# Designing a minibinder against a Brachybacterium cupin

This site on a cupin from Brachybacterium poses a problem of mixed chemistry. Acidic, basic and hydrophobic side chains lie close together across a helix, a strand and nearby loops, so a binder has to cover nonpolar surface while finding partners for the polar groups it takes out of water. Every structure and binding effect described here is computed rather than measured.

Target sequence: MVALTNVITLAIDRAREAADGHYTRHLVRTGPLQQTVIALREGVRLAEHESEVPATIYILYGAIRVDSAEPFVLESGYLHEMPAQRRSVEAISDTVLLLTAVPGPDSVEGEDSVHVLPPL

Starting binder, 73 residues: SSPEFEEKYAKAKEIDENPEDYVDYYDEVQDIFDELLNILNKGPDKKEARKLMFEVDDMFEVFLAAYDKKRAQ

Predicted structure:
């Protein structure tokens, strides 16, 4: 058991020092429900994603922009269903978010579905 | 540092030295590393705590690599 506020501190610091501005930490992984902390430095964009896996995204710190058919912004303290199809997710500021997913019994959502778009 | 920290840190080092011995105990291993982060985040020396949190997190990543390799077999 870990306090999410403690994970936020680590996650932001790791993302700020990472070459790609990205950090991922699994909190719950071995059961059918999976929870993952993702930290993104301001301006980092996650790649296009197609998934029918049920998932939600909760912003613990900062804000993101989701570029999908109906684009939207999520700020700290907001929960939203993750769009099955989107072109990108962009950190508007340094961001920590919680991804909750229920992938199939033989899949792990969040490990391979998070792709940082290359910086130049 | 507290006796609780020292006990858990010693266990984390043991896991880091032999990660393949612990791949069947993911939740127990994660609990050890999570509690180390909880203790370090409460510490008064933020610079030393930050350095040690990175080291602890790196050890957990070594364990995750062994765990993922085992599951892929």
């Amino acid at each position: 058991m870990v306090a999410l506020t403690n994970v936020i501190t680590l996650a932001i610091d790791r993302a700020r020092e990472a070459a790609d501005g990205h950090y991922t930490r699994h909190l719950v992984r071995t059961g059918p429900l999976q929870q993952t902390v993702i930290a993104l430095r301001e301006g980092v964009r996650l790649a296009e994603h197609e998934s029918e896996v049920p998932a939600t995204i909760y912003i613990l710190y900062g804000a993101i922009r989701v570029d999908s058919a109906e684009p939207f912004v999520l700020e700290s303290g907001y929960l939203h269903e993750m769009p099955a199809q989107r072109r990108s997710v962009e950190a508007i500021s340094d961001t920590v978010l919680l991804l909750t997913a229920v992938p199939g019994p033989d899949s792990v959502e969040g490990e391979d579905s998070v792709h940082v778009l290359p910086p130049l | 540092s507290s006796p609780e920290f020292e006990e858990k840190y010693a266990k984390a080092k043991e896991i880091d030295e032999n990660p393949e011995d612990y791949v069947d105990y993911y939740d127990e291993v994660q609990d050890i590393f999570d509690e180390l982060l909880n203790i370090l985040n409460k510490g008064p020396d933020k610079k030393e705590a930050r350095k040690l949190m990175f080291e602890v997190d790196d050890m957990f990543e070594v364990f995750l690599a062994a765990y993922d390799k085992k599951r892929a077999q």

The binder meets the target with helices 2 and 3 and the loop before helix 2. Each variant is made from, and compared with, the best design so far, called the parent.

## The target's strand and helix

Introducing Phe60Tyr and Phe63Trp into binder helix 3 is predicted to raise binding greatly. Phe60 only grazes target Arg25, whereas Tyr60 rests against it and hydrogen-bonds to the backbone of target His26. Neither residue at position 63 makes a steady contact at this stage, and several contacts of binder Tyr26, Gln30 and Asp34 rearrange. The new hydroxyl plausibly helps by pairing with the strand's backbone, but neither change is tested alone. Both carry forward.

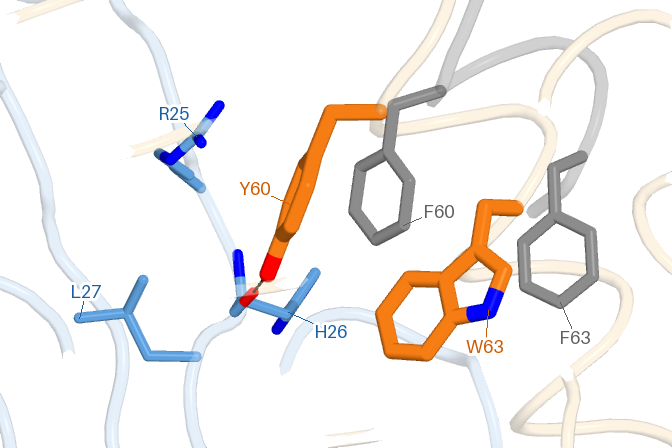
Phe60Tyr and Phe63Trp near target Arg25, His26 and Leu27, with old side chains gray, new ones orange and target residues blue. Dashes in these pictures mark polar contacts in a single prediction; only those that persist from model to model count as bonds in the text.

The binder is next changed by Arg50Lys, and what follows is an improvement in predicted binding. Both helix 3 side chains lie against target Asp13, but the salt bridge moves from Asp13 to target Glu17. The shorter lysine may place its positive charge more comfortably beside this acidic pair. This variant becomes the parent.

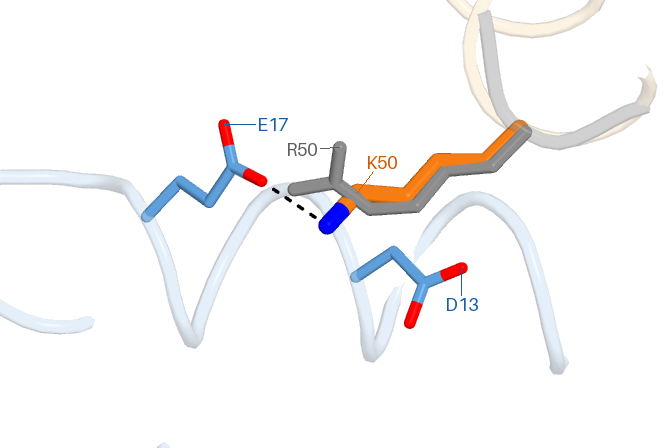
Arg50Lys beside target Asp13 and Glu17.

## The target's strand and the loop beyond it

Gln30Pro in binder helix 2, together with Asp68Glu in helix 3, strengthens modelled binding. Position 30 trades contact with target Val2 for target Val28, a reasonable partner for proline's nonpolar ring. Glu68 gives up Asp68's salt bridge to target Arg29. Elsewhere, binder Tyr26 meets target Thr30 and binder Tyr67 bonds to the Arg29 backbone, although binder Arg71 nears that residue's like charge. Better seating on the loop may outweigh the electrostatic costs. Both changes join the parent, their separate effects unknown.

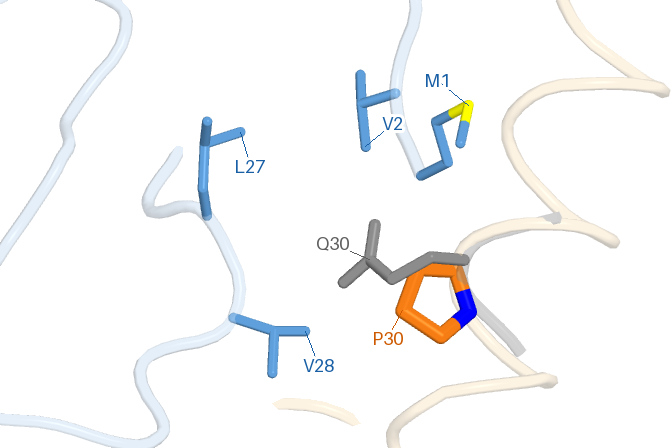
Gln30Pro among target Met1, Val2, Leu27 and Val28.

Asp57Ile with Tyr60Gln renders the binder far less sticky in the prediction, leaving no reliable bound arrangement. In the parent, Asp57 on helix 3 forms salt bridges with target Arg14 and Arg25 and a hydrogen bond with target Tyr23. Isoleucine can make none of these, and glutamine lacks the ring that Tyr60 lays against Arg25. Either loss could be responsible.

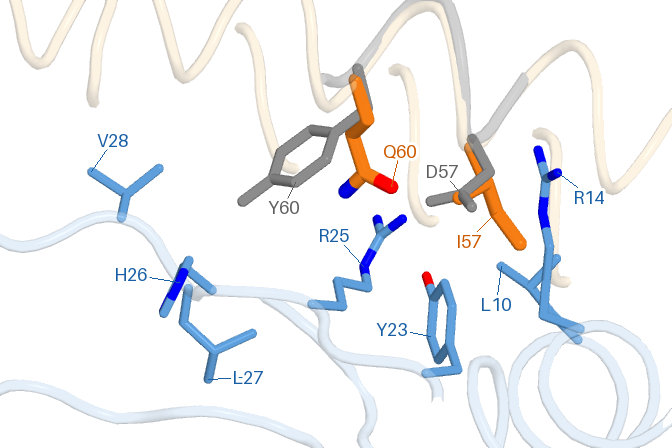
Asp57Ile and Tyr60Gln, laid onto the parent's pose, near target Arg14, Tyr23, Arg25 and His26.

Leu64Asn seems to hurt predicted binding badly. On helix 3, Leu64 sits against target His26 and Val28, while asparagine instead hydrogen-bonds to target Arg29. The binder shifts, gaining contacts at target Asn6 but losing others at Ala3, Val28 and Thr30. The added hydrogen bonds are apparently a poor exchange for leucine's nonpolar fit.

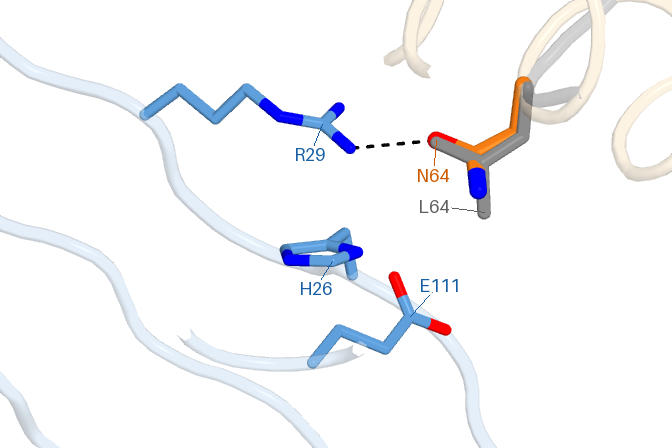
Leu64Asn, with the parent laid onto the variant's pose, near target His26, Arg29 and Glu111.

Think of Tyr67Trp as a downgrade to predicted binding. The larger ring, late in helix 3, still covers target Val28 and Arg29, but the hydrogen bond to the Arg29 backbone disappears and binder Leu64 loses touch with Val28. Tryptophan's bulk may disturb the packing of its neighbour.

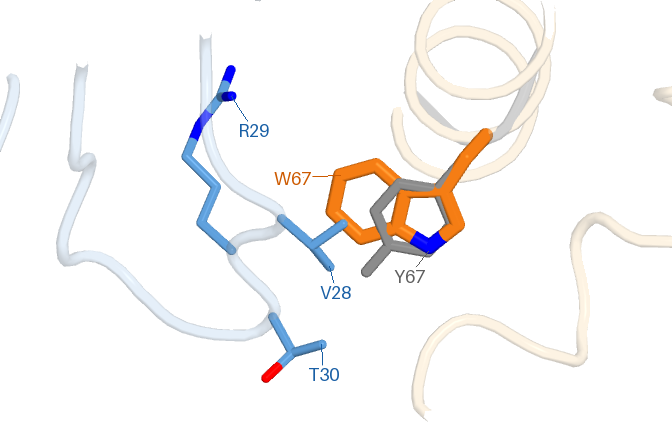
Tyr67Trp beside target Val28, Arg29 and Thr30.

## The target's helix and N-terminus

Introducing Lys50Val and Leu64Gly is expected to lower binding sharply, and no convincing complex emerges. Valine cannot keep Lys50's salt bridge to target Glu17. Glycine removes the side chain that meets target His26 and Val28, and may also loosen helix 3. The two effects cannot be separated here.

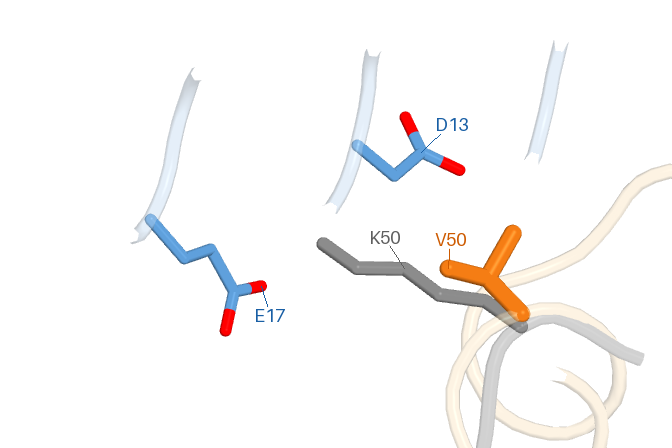
Lys50Val, laid onto the parent's pose, near target Asp13 and Glu17.

The binder is changed by Asp34Leu and Asp57Gln, and the computed result is severe impairment, with no dependable placement on the target. Asp34 on helix 2 touches target Val2 and hydrogen-bonds to target Asn6 and the Ala3 backbone, polar work that a leucine side chain cannot do. Gln57 remains polar but has no charge to offer target Arg14 and Arg25. Losing either carboxylate may matter.

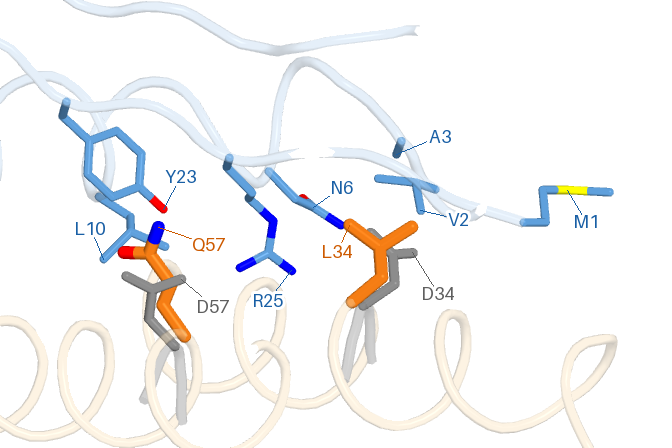
Asp34Leu and Asp57Gln, laid onto the parent's pose, near target Val2, Ala3, Asn6, Tyr23 and Arg25.

Lys50Leu with Glu61Arg, both in helix 3, greatly weakens predicted binding. The binder docks differently, with Leu50 against target Asn6 and Thr9 instead of Asp13 and Glu17. Glu61 only skirts the target strand, whereas Arg61 pairs with Glu17 while pressing close to positively charged target Arg14. Relocating a positive charge along the helix may encourage this other arrangement.

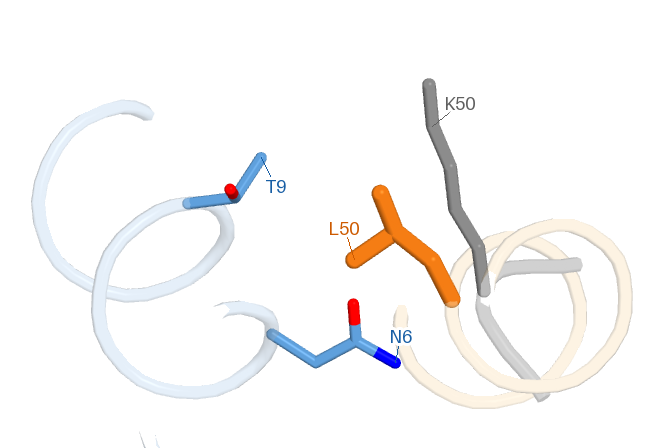
Lys50Leu, with the parent laid onto the variant's pose, near target Asn6 and Thr9.

Asp34Arg with Glu61Ala leaves the modelled binder much less sticky and its position uncertain. A long, positive arginine probably fits poorly where the short aspartate bonds to target Ala3 and Asn6. Glu61 has little direct contact to lose, but removing its charge near the target's arginines could also contribute.

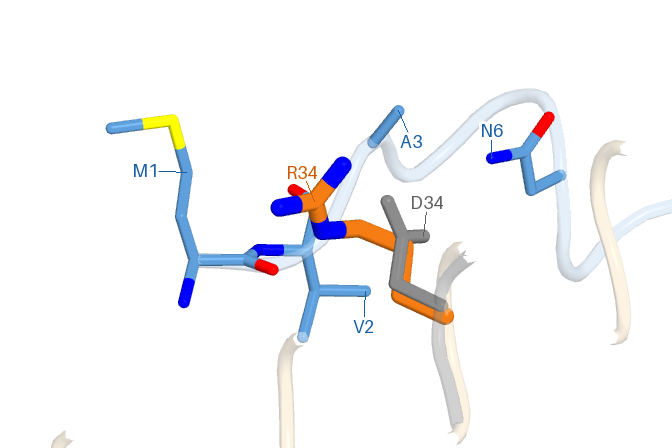
Asp34Arg, laid onto the parent's pose, near target Met1, Val2, Ala3 and Asn6.

## Around target Val28 and Leu10

Tyr26Trp seems neutral for predicted binding. In the binder loop, tyrosine leans on target Thr30, and tryptophan reaches target Val28 as well. The extra contact brings no clear benefit, so the parent keeps Tyr26.

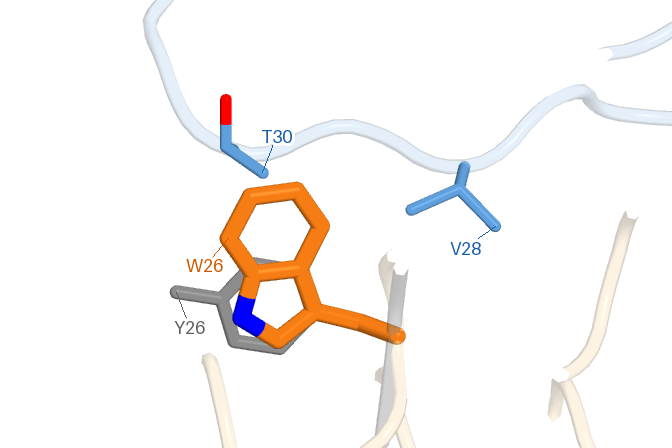
Tyr26Trp beside target Val28 and Thr30.

Think of Phe54Gln with Tyr60Leu as a major downgrade to computed binding. Phe54 on helix 3 spreads across target Leu10, Asp13, Arg14 and Glu17. The variant sits differently, with Gln54 just brushing target Met1 and Leu60 scarcely reaching target Arg25, and the bond to the target His26 backbone is gone. Removing two broad rings probably takes away much of the surface that seats this helix.

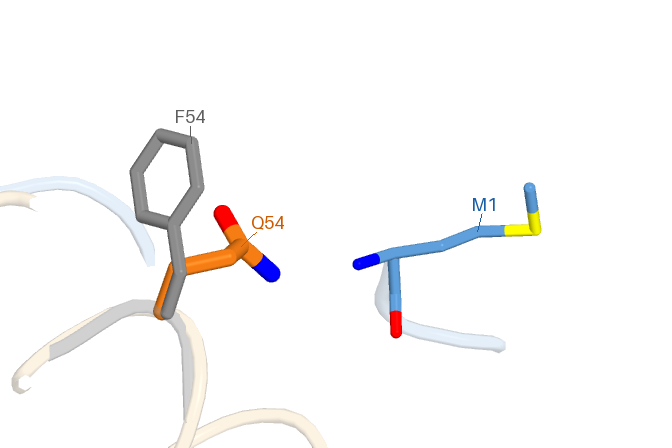
Phe54Gln, with the parent laid onto the variant's pose, near target Met1.

Introducing Pro30Val is predicted to leave binding about where it is. Valine keeps proline's contact with target Val28, which binder Tyr26 now also touches. This suggests that a small nonpolar side chain suffices, without any special need for proline's ring. Pro30 stays.

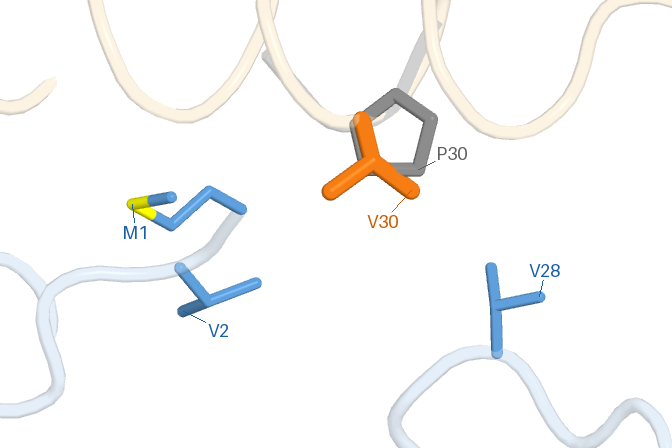
Pro30Val near target Met1, Val2 and Val28.

The binder is changed by Arg71Lys, with no net effect on modelled binding. At the end of helix 3, lysine no longer lies against target Arg29 but keeps the hydrogen bond to its backbone. The like charges also remain close, which may be why so little changes. Arg71 is retained.

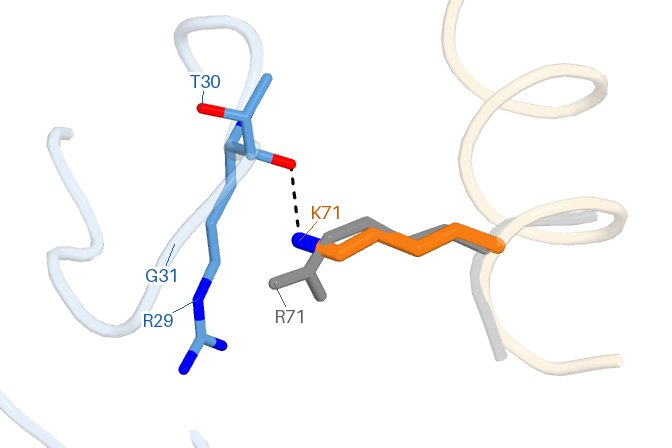
Arg71Lys beside target Arg29, Thr30 and Gly31.

Met53Glu with Phe54Asn in helix 3 weakens predicted binding drastically, and no trustworthy complex results. Both original side chains cover target Leu10, with Phe54 extending along the target helix. Polar replacements probably suit that leucine poorly, and Glu53 may also be repelled by target Asp13.

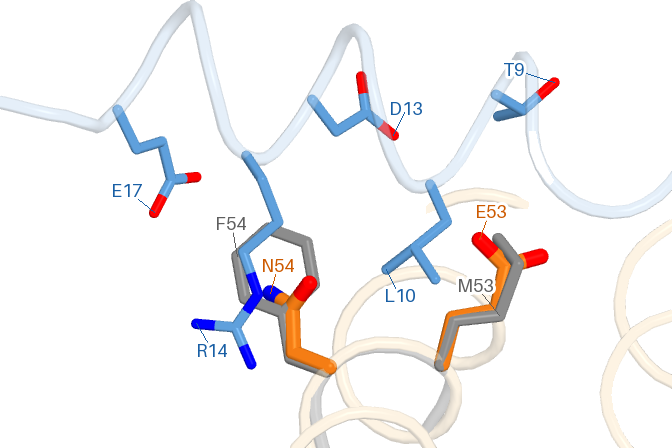
Met53Glu and Phe54Asn, laid onto the parent's pose, near target Thr9, Leu10, Asp13, Arg14 and Glu17.

Tyr67Phe renders the binder about as sticky as the parent in the prediction. The ring still meets target Val28, although its contacts with target Arg29, including the backbone hydrogen bond, are lost, as is binder Pro30's contact with Val28. The hydroxyl thus looks dispensable, which points to size or shape as tryptophan's problem here. The parent keeps Tyr67.

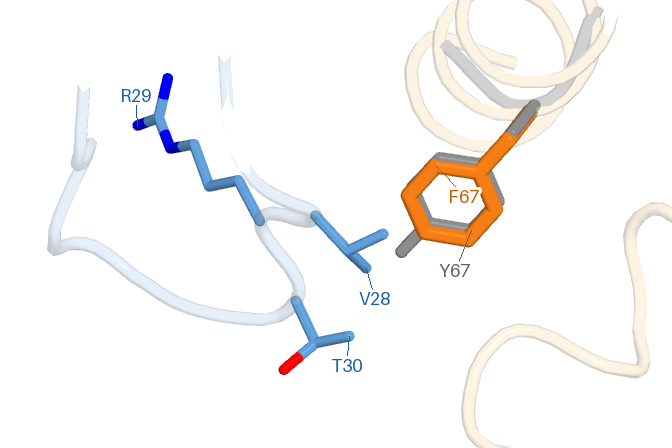
Tyr67Phe beside target Val28, Arg29 and Thr30.

## Target Asn6 and the strand backbone

Asn41Leu seems to hurt computed binding severely. Asn41 on helix 2 hydrogen-bonds to the backbone of target Asn6, whereas leucine simply rests on Asn6 and Thr9. Binder Asp34 and Asn38 each lose a contact with Asn6, and binder Met53 leaves target Leu10. The amide may therefore help align a wider set of contacts.

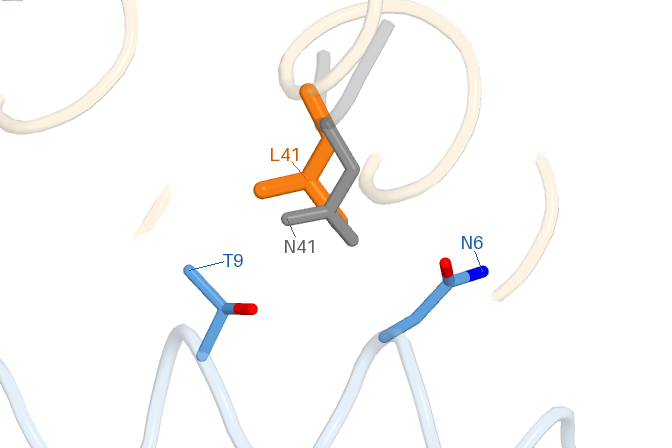
Asn41Leu beside target Asn6 and Thr9.

Think of Asp27Val with Glu61Tyr as a large downgrade to predicted binding. Binder loop position 27 hardly reaches target Met1 either way. Tyr61 lies on target Arg25 and bonds to the backbone of Thr24 and His26, and binder Glu68 gains a salt bridge to target Arg29. However, binder Asn38, Phe54 and Asp57 each lose a contact, with target Asn6, Arg14 and Tyr23 respectively. These mixed shifts do not readily explain so large a drop.

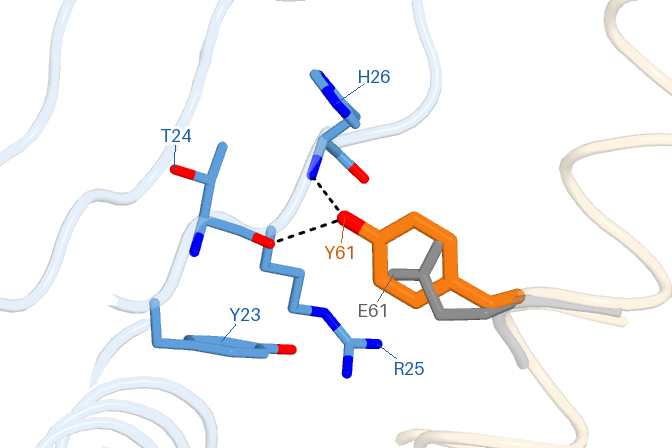
Glu61Tyr along target Tyr23, Thr24, Arg25 and His26.

Introducing Asn38Asp and Leu64Thr is predicted to lower binding steeply. On helix 2, Asp38 keeps the contact with target Asn6 and adds a hydrogen bond, but binder Asp34 loses its own bonds to that residue. Thr64 falls nearly out of reach of target His26 and Val28, and binder Pro30 also leaves Val28. This echoes Leu64Asn, though the new charge at position 38 may share the blame.

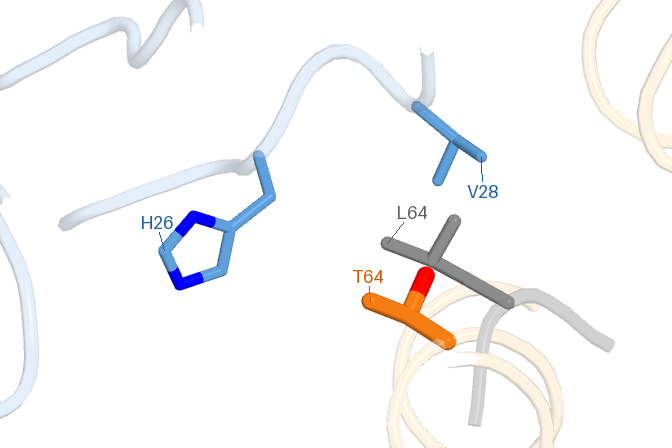
Leu64Thr beside target His26 and Val28.

## The whole interface

The best design carries Gln30Pro, Arg50Lys, Phe60Tyr, Phe63Trp and Asp68Glu. It is predicted to bind far better than the starting design, and its interface is modelled with confidence.

Final sequence: SSPEFEEKYAKAKEIDENPEDYVDYYDEVPDIFDELLNILNKGPDKKEAKKLMFEVDDMYEVWLAAYEKKRAQ

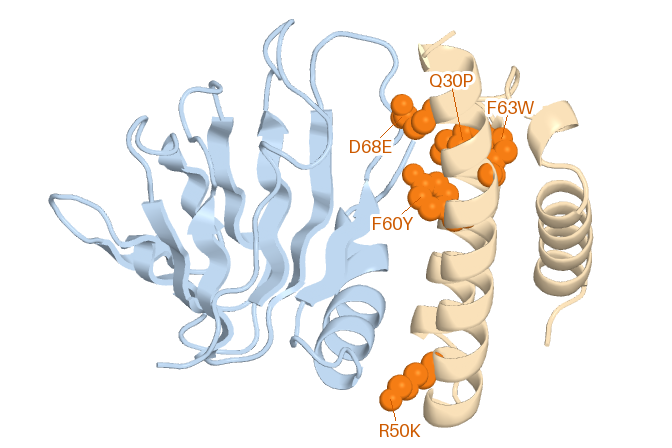
The final complex, with the target pale blue, the binder pale orange and side chains that differ from the start as orange spheres.

Along the target's helix and strand, the predictions favor nonpolar cover for target Leu10 from binder Leu37, Met53 and Phe54, with matching charges around it: binder Lys50 for target Glu17, and binder Asp57 between target Arg14 and Arg25. Binder Tyr60 offers the strand both a ring and a hydrogen bond. Around target Asn6, they favor the binder's short polar Asp34, Asn38 and Asn41. Of these positions, only 41 and 50 are tested alone, so the other preferences rest on contacts and paired changes.

Around target Val28, the predictions favor a nonpolar binder cluster: leucine at 64, tyrosine or phenylalanine at 67, and proline or valine at 30, joined in the final model by Trp63. The rim is more forgiving, accepting tryptophan at 26 and lysine at 71.

The predictions disfavor small or polar residues at binder position 64, tryptophan at 67 and leucine at 41, along with combinations that remove the acids at 34, 57 or 61, the positive charge at 50, or the rings at 54 and 60. An added hydrogen bond or packing contact is not enough to improve predicted binding, so each should be weighed against what the neighbouring residues lose.